Mutating a nanobody against a Proteus mirabilis tetratricopeptide repeat protein

Our target is a tetratricopeptide repeat protein from Proteus mirabilis: VKQDYHNAFLWSQKAAEQGEALAQLRLGNLYYDGQGVKQDYHNAFLWTQKAAEQGEALAQLRLGNLYYDGQGVKQDYHNAFLWFQKAAE

Our starting nanobody, numbered sequentially along the chain, is: QVQLVESGGGLVQAGGSLRLSCVVSGSISSRYIMGWYRQAPGKQRELVAAISSEGVTKYVDSVKGRFTISKDNAKKTVYLQMNSLKPEDTADYFCNLMNRDNLAFRVWGQGTQVTVSS

Backbone model:
Amino acid sequence: VKQDYHNAFLWSQKAAEQGEALAQLRLGNLYYDGQGVKQDYHNAFLWTQKAAEQGEALAQLRLGNLYYDGQGVKQDYHNAFLWFQKAAE
Amino acid sequence: QVQLVESGGGLVQAGGSLRLSCVVSGSISSRYIMGWYRQAPGKQRELVAAISSEGVTKYVDSVKGRFTISKDNAKKTVYLQMNSLKPEDTADYFCNLMNRDNLAFRVWGQGTQVTVSS
Repeated sequence: VKQDYHNAFLWSQKAAEQGEALAQLRLGNLYYDGQGVKQDYHNAFLWTQKAAEQGEALAQLRLGNLYYDGQGVKQDYHNAFLWFQKAAE
Repeated sequence: QVQLVESGGGLVQAGGSLRLSCVVSGSISSRYIMGWYRQAPGKQRELVAAISSEGVTKYVDSVKGRFTISKDNAKKTVYLQMNSLKPEDTADYFCNLMNRDNLAFRVWGQGTQVTVSS
């Protein structure tokens, strides 16, 4: 189980660094949950932001939640609602 | 399945008031965003106001001070009180519910028409 998560992290990292939006979202989720890598909300924010900027609706929702909860980024309801609006569209 | 039913639209003179209601049928998650959107003919649907499960609100600038979004958790209802209505507020108004933890359960209502005559 731990090895499976670490392999998922390594695969996601490679694809995310190549710019694949779904991989960026997956990498953000792995950092958020601390699966296969030490939990790191700041890195979760950075990778989720990259995917959200590419138009991934699930990443936009997650980014809204990161701003809403102040995880990896200073809490900011204004930005949270902007990203929630994009995810709803 | 969650469904949203809007009501309260109609024809009103400029300067008048209307209160829109959006009733949720079905289960609501503990973490949600509900919002009112509007769409005028030939235009894109735009956010008007939103409220979170915790009561945090957002308004677009064009309605600040005139519109108020509120909720009644017991009735599973979100309201939009619209005061000082202007002809440019004329649109179809739609309620939206988004589960903050599962985008697949994003839901739209069928809309209610608001017409503001000069």

Every structure and outcome here comes from computation, and none from an experiment.

Round 1. Against the starting design, our first reference, I33R is predicted to lose on binding by a wide margin. I33, in CDR1, rests against the target's F81 and F84. With arginine there, the nanobody cannot be placed reliably, presumably because a long, charged side chain fits poorly against those greasy rings. We keep the starting design.

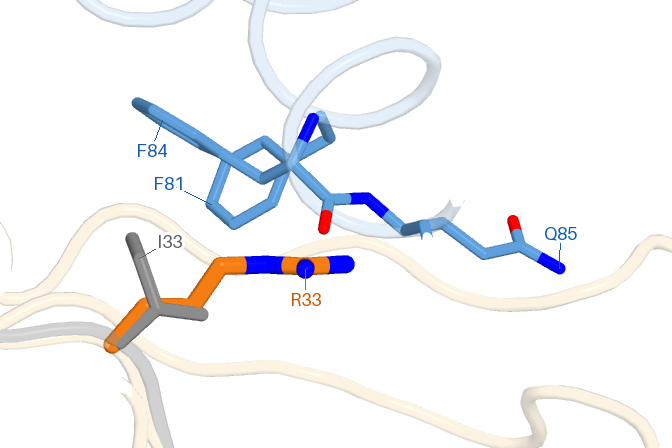
I33R laid onto the earlier pose, with the old side chain gray, the new one orange, and target residues F81, F84 and Q85 blue. Each close-up shows one of several predicted models, with close polar atoms joined by dashes; the text goes by what most predictions agree on, which may be fewer bonds.

Round 2. With S52T, in CDR2, binding is expected to increase relative to the reference. Threonine keeps serine's hydrogen bond and packing with the target's Y68, and also reaches F81, plausibly through its extra methyl group. Elsewhere, binder W108 meets target A88, while some contacts lapse, including the hydrogen bond from binder K58 to target H78. This variant becomes the reference.

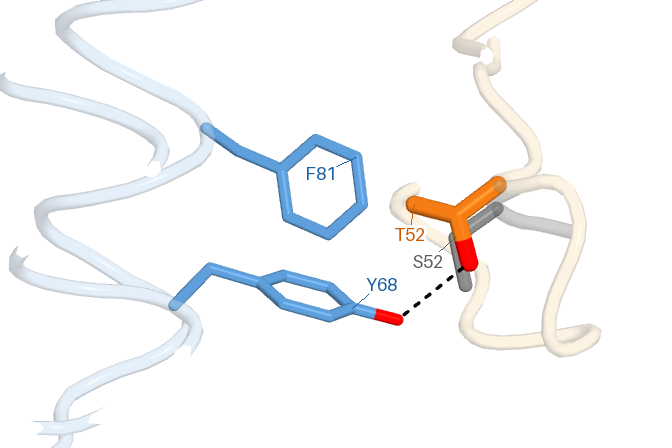
S52T beside target residues Y68 and F81.

Round 3. The variant with K58R in CDR2 and R100K in CDR3 is predicted to bind far less avidly than the reference. K58 lies against the target's F81, while R100 hydrogen-bonds to N65 and leans on Y68 and F84. Both mutations conserve charge, yet no trustworthy pose emerges. Shape seems to matter at one or both positions, and we keep neither mutation.

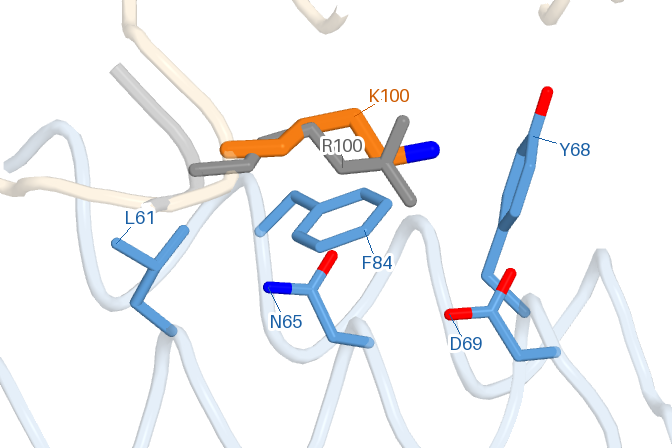
R100K with target residues N65, Y68, D69 and F84.

Round 4. Once I33V and F105L are made, the predicted interaction is about as strong as in the reference. Valine preserves the contact with target F84. In CDR3, F105 covers the target's A57, L58, L61 and A87, whereas leucine finds no lasting partner. New contacts may compensate, including binder M98 with target L61 and binder L103 with target A57. The reference stands.

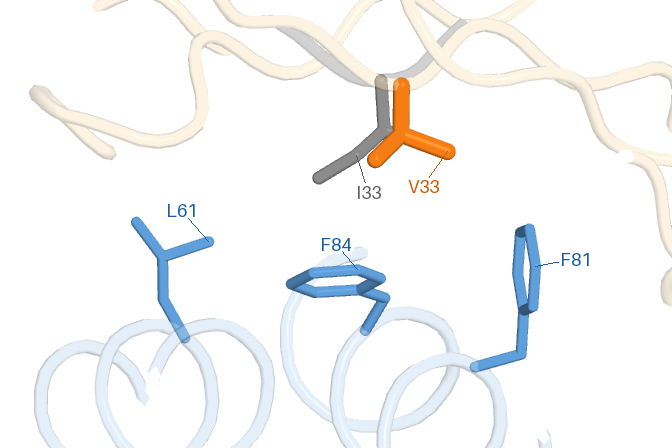
I33V near target residues L61, F81 and F84.

Round 5. Against the reference, T52S with E54R is predicted to lose heavily on binding. Returning to serine gives up the contact with target F81 gained in round 2. Nearby in CDR2, arginine trades glutamate's hydrogen bond to target Y68 for one to Y77. The reversion probably explains part of the loss, but arginine's share is not isolated. We discard both.

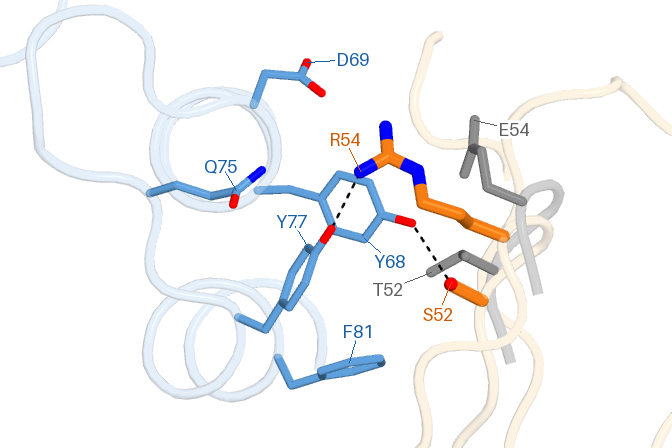
T52S and E54R with target residues Y68, Y77 and F81.

Round 6. With N96Y and M98L, both in CDR3, binding is expected to stay level with the reference. Tyrosine settles against the target's A88, which asparagine only grazes. Leucine keeps methionine's contacts with target F84 and A88 but loses A87, and the binder's framework Y37 gains a hydrogen bond to target E89. Gains and losses may cancel, and the reference is unchanged.

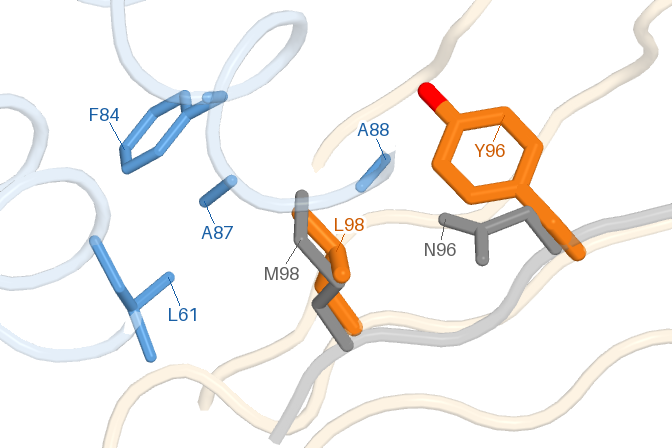
N96Y and M98L beside target residues F84, A87 and A88.

Round 7. The variant with L103P and F105L, in CDR3, is predicted to bind much less avidly than the reference. Proline keeps the contact with target L58 and adds L61, but position 105 again lets go of its hydrophobic patch. Since F105L is tolerated in round 4, proline may be restricting the loop's ability to compensate. Neither mutation goes forward.

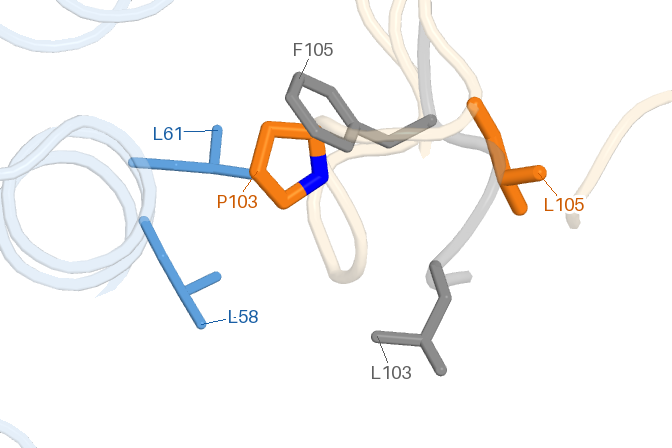
L103P and F105L near target residues L58 and L61, with the old binder laid onto the new pose.

Round 8. Once E54D and K58H are made in CDR2, the modelled interaction is strengthened. The shorter aspartate keeps the hydrogen bond to target Y68 without the packing, and histidine takes over lysine's place against F81. Binder L103 spreads onto target A57, L61 and A87, although binder R31 loses its salt bridge to D69. The overall fit may be better, but we cannot credit either mutation alone. Both enter the reference.

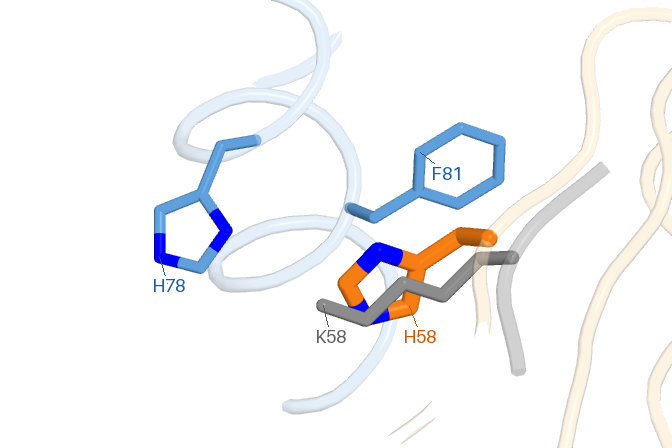
K58H beside target residues H78 and F81.

Round 9. Against the reference, V56F with R106K is predicted to lose on binding. V56, in CDR2, nestles among the target's Y68, Y77 and F81, and phenylalanine, despite its size, loses F81. In CDR3, lysine keeps arginine's contacts with target A87 and A88 and adds a hydrogen bond to the A88 backbone. That points tentatively to the bulky ring as the problem. We drop the pair.

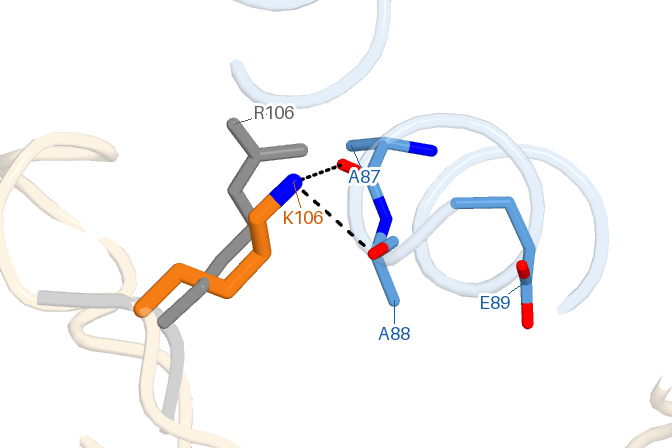
R106K with target residues A87, A88 and E89.

Round 10. With V56F and R100H, binding is expected to fall sharply relative to the reference. Here R100 hydrogen-bonds to the target's N65, lies against Y68 and forms a salt bridge with D69. The variant has no dependable pose. V56F still allows one in round 9, so suspicion falls on histidine, which is shorter than arginine and mostly uncharged. The reference stays.

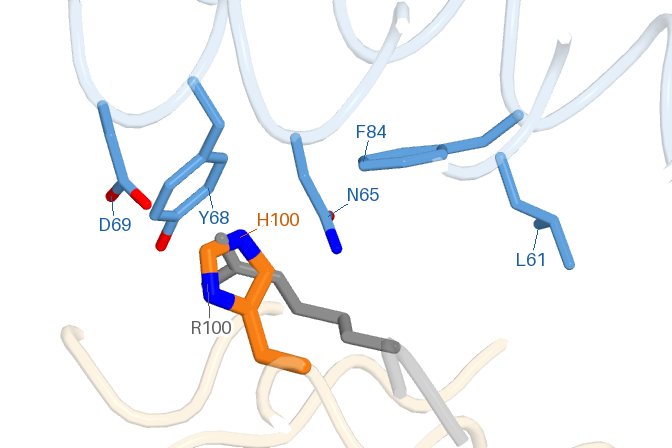
R100H with target residues N65, Y68, D69 and F84.

Round 11. The variant with I33S and H58F is predicted to bind far less avidly than the reference. Serine gives up isoleucine's contact with target F84 and only brushes F81. Phenylalanine at 58 holds target F81 and adds H78, while the salt bridge to target D69 passes from binder R100 to R31. Losing hydrophobic bulk at 33 is a plausible cause, though it is not tested alone. We keep neither.

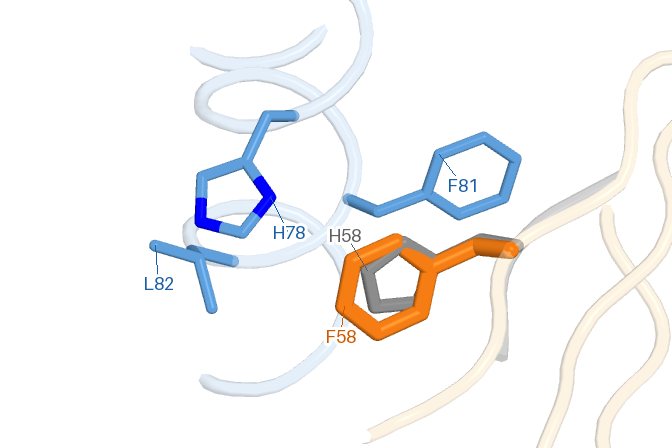
H58F beside target residues H78, F81 and L82.

Round 12. Once A50R is made in CDR2, the predicted interaction is severely undermined. Alanine's methyl group sits directly against the target's F81, and with arginine the complex has no convincing arrangement. As in round 1, we can infer that this aromatic surface has little room for a large, charged replacement. Alanine stays.

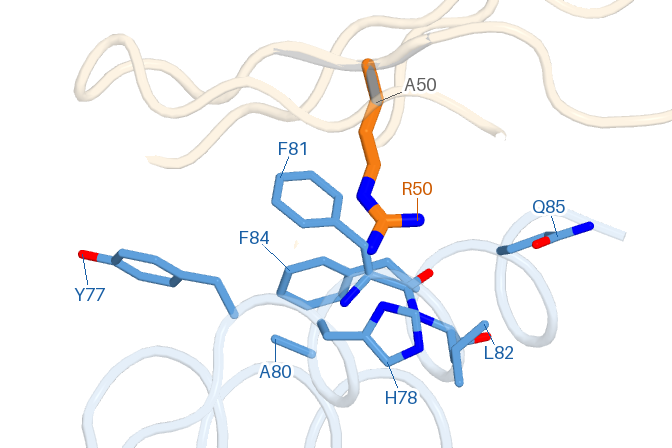
A50R laid onto the earlier pose, with target residues including Y77, F81, F84 and Q85.

Round 13. Against the reference, L103S with R106L is predicted to win on binding. Serine surrenders leucine's contacts with target A57, L61 and A87 and only skims L58. Leucine at 106 stays against target A88 but loses arginine's hydrogen bond to the A87 backbone. These local losses do not explain the result, though gains elsewhere may: binder R31 regains its salt bridge with D69, and binder Y37 and F105 reach target A88 and A57, respectively. The pair joins the reference.

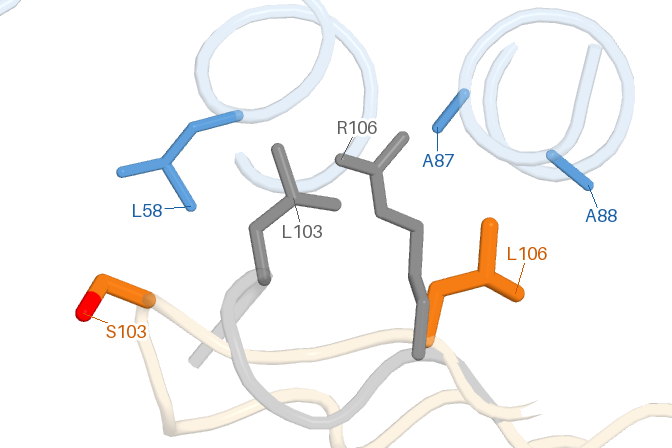
L103S and R106L near target residues L58, A87 and A88, with the old binder laid onto the new pose.

Round 14. With R31S, in CDR1, binding is expected to decrease relative to the reference. Arginine pairs with the target's D69, whereas the short, neutral serine makes no persistent contact. Binder F105 also slips off target A87. Because this mutation comes alone, it is good evidence that arginine helps here, probably through the salt bridge. We retain R31.

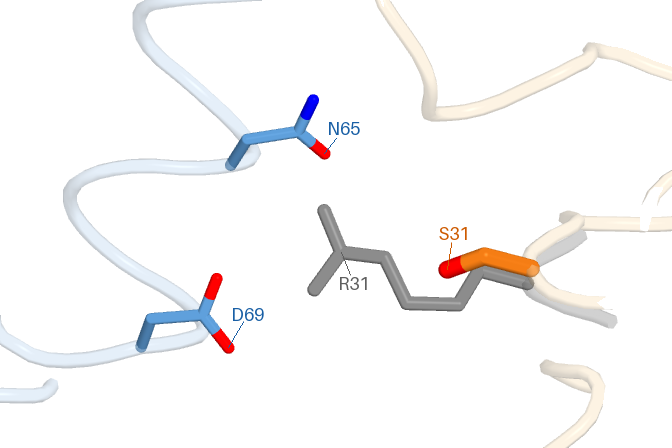
R31S with target residues N65 and D69.

Round 15. The variant with I33V and L106N is predicted to bind less avidly than the reference. Valine still touches target F84. Asparagine exchanges leucine's packing against target A88 for a hydrogen bond to its backbone, while binder Y37 leaves A88 and binder F105 leaves A57 and L58. Given the tie involving I33V in round 4, asparagine is the likelier cause. Both are set aside.

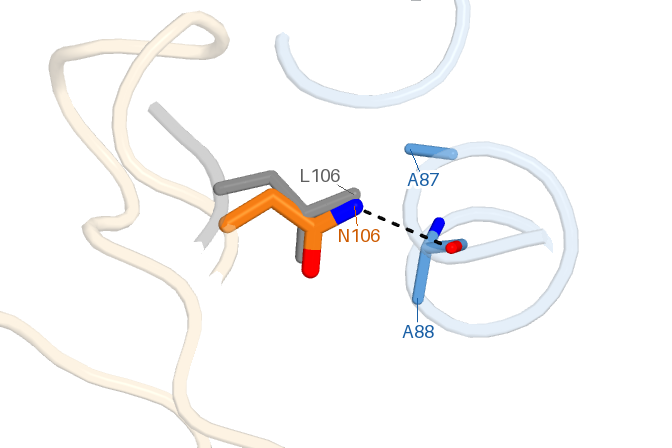
L106N beside target residues A87 and A88.

Round 16. Once R31N and N99Y are made, the computed interaction is weakened. Asparagine at 31 loses the salt bridge to target D69, and CDR3 position 99 hardly reaches target L61 with either side chain. Binder Y37 and F105 also shed contacts. The result echoes round 14 and fits a preference for positive charge at 31, although tyrosine may contribute. The reference holds.

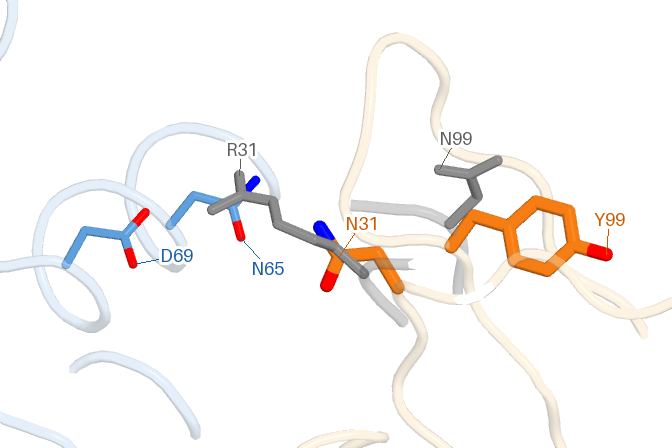
R31N and N99Y with target residues N65 and D69.

Round 17. Against the reference, R31S with L106I is predicted to lose on binding by a large margin. The salt bridge to target D69 disappears again. Isoleucine still meets target A88, but binder Y37 loses that residue and binder F105 loses A57 and L58. The drop exceeds that of R31S alone, suggesting that isoleucine's branching near the backbone disturbs the neighbouring packing. We take neither.

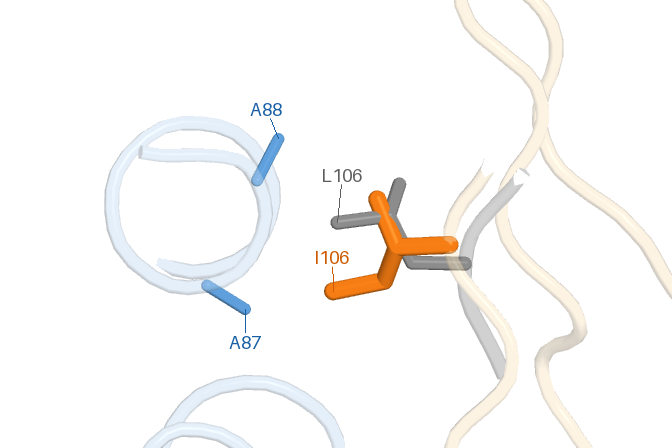
L106I beside target residues A87 and A88.

Round 18. With S30R and I33V, both in CDR1, binding is expected to stay about level with the reference. Position 30 has no stable contact as either serine or arginine, and valine maintains isoleucine's contact with target F84. The added charge is presumably tolerated because it lies outside the contact surface. The reference remains.

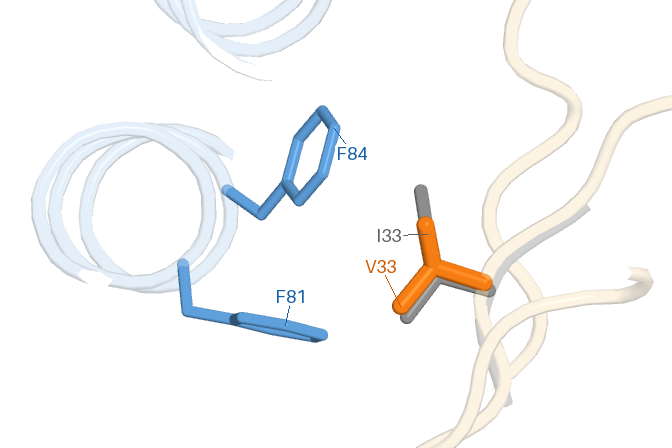
I33V near target residues F81 and F84.

Our best design is the one from round 13, carrying S52T, E54D, K58H, L103S and R106L. It has a confidently modelled interface and is predicted to bind far better than the starting nanobody.

Its sequence is: QVQLVESGGGLVQAGGSLRLSCVVSGSISSRYIMGWYRQAPGKQRELVAAITSDGVTHYVDSVKGRFTISKDNAKKTVYLQMNSLKPEDTADYFCNLMNRDNSAFLVWGQGTQVTVSS

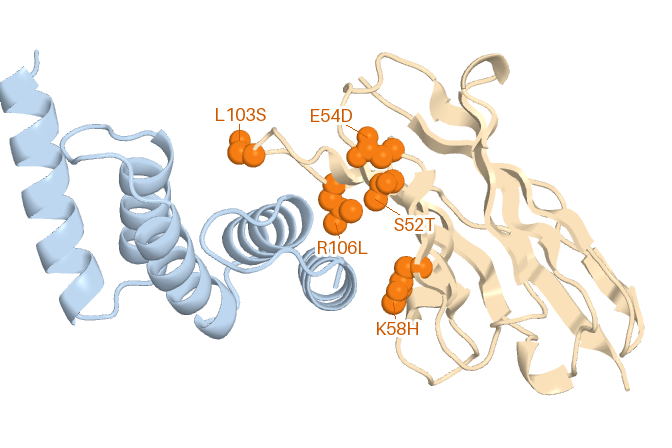
The whole final complex, with the target pale blue, the binder pale orange, and side chains that differ from the start as orange spheres.

So what does this target want from a binder? On its helical surface, around the aromatic Y68, Y77, F81 and F84, the predictions favor compact side chains: isoleucine or valine at binder position 33, alanine at 50, threonine at 52 and valine at 56. They also favor D54 and H58 as a pair, the first hydrogen-bonding to target Y68 and the second resting on F81. At the target's polar N65 and D69, they favor arginine at binder positions 31 and 100, with the more direct evidence at 31.

Around target A57, L58, L61, A87 and A88, the favored contacts are largely hydrophobic, supplied by binder M98, F105 and L106 with framework Y37 and W108. Leucine at 106 is favored in the company of serine at 103, and variants with leucine at 98 or 105 can tie.

The predictions argue against arginine at binder positions 33 and 50, and against removing it at 31. More tentatively, since these mutations come in pairs, they discourage serine at 33, arginine at 54, phenylalanine at 56, lysine or histidine at 100, proline at 103, and asparagine or isoleucine at 106.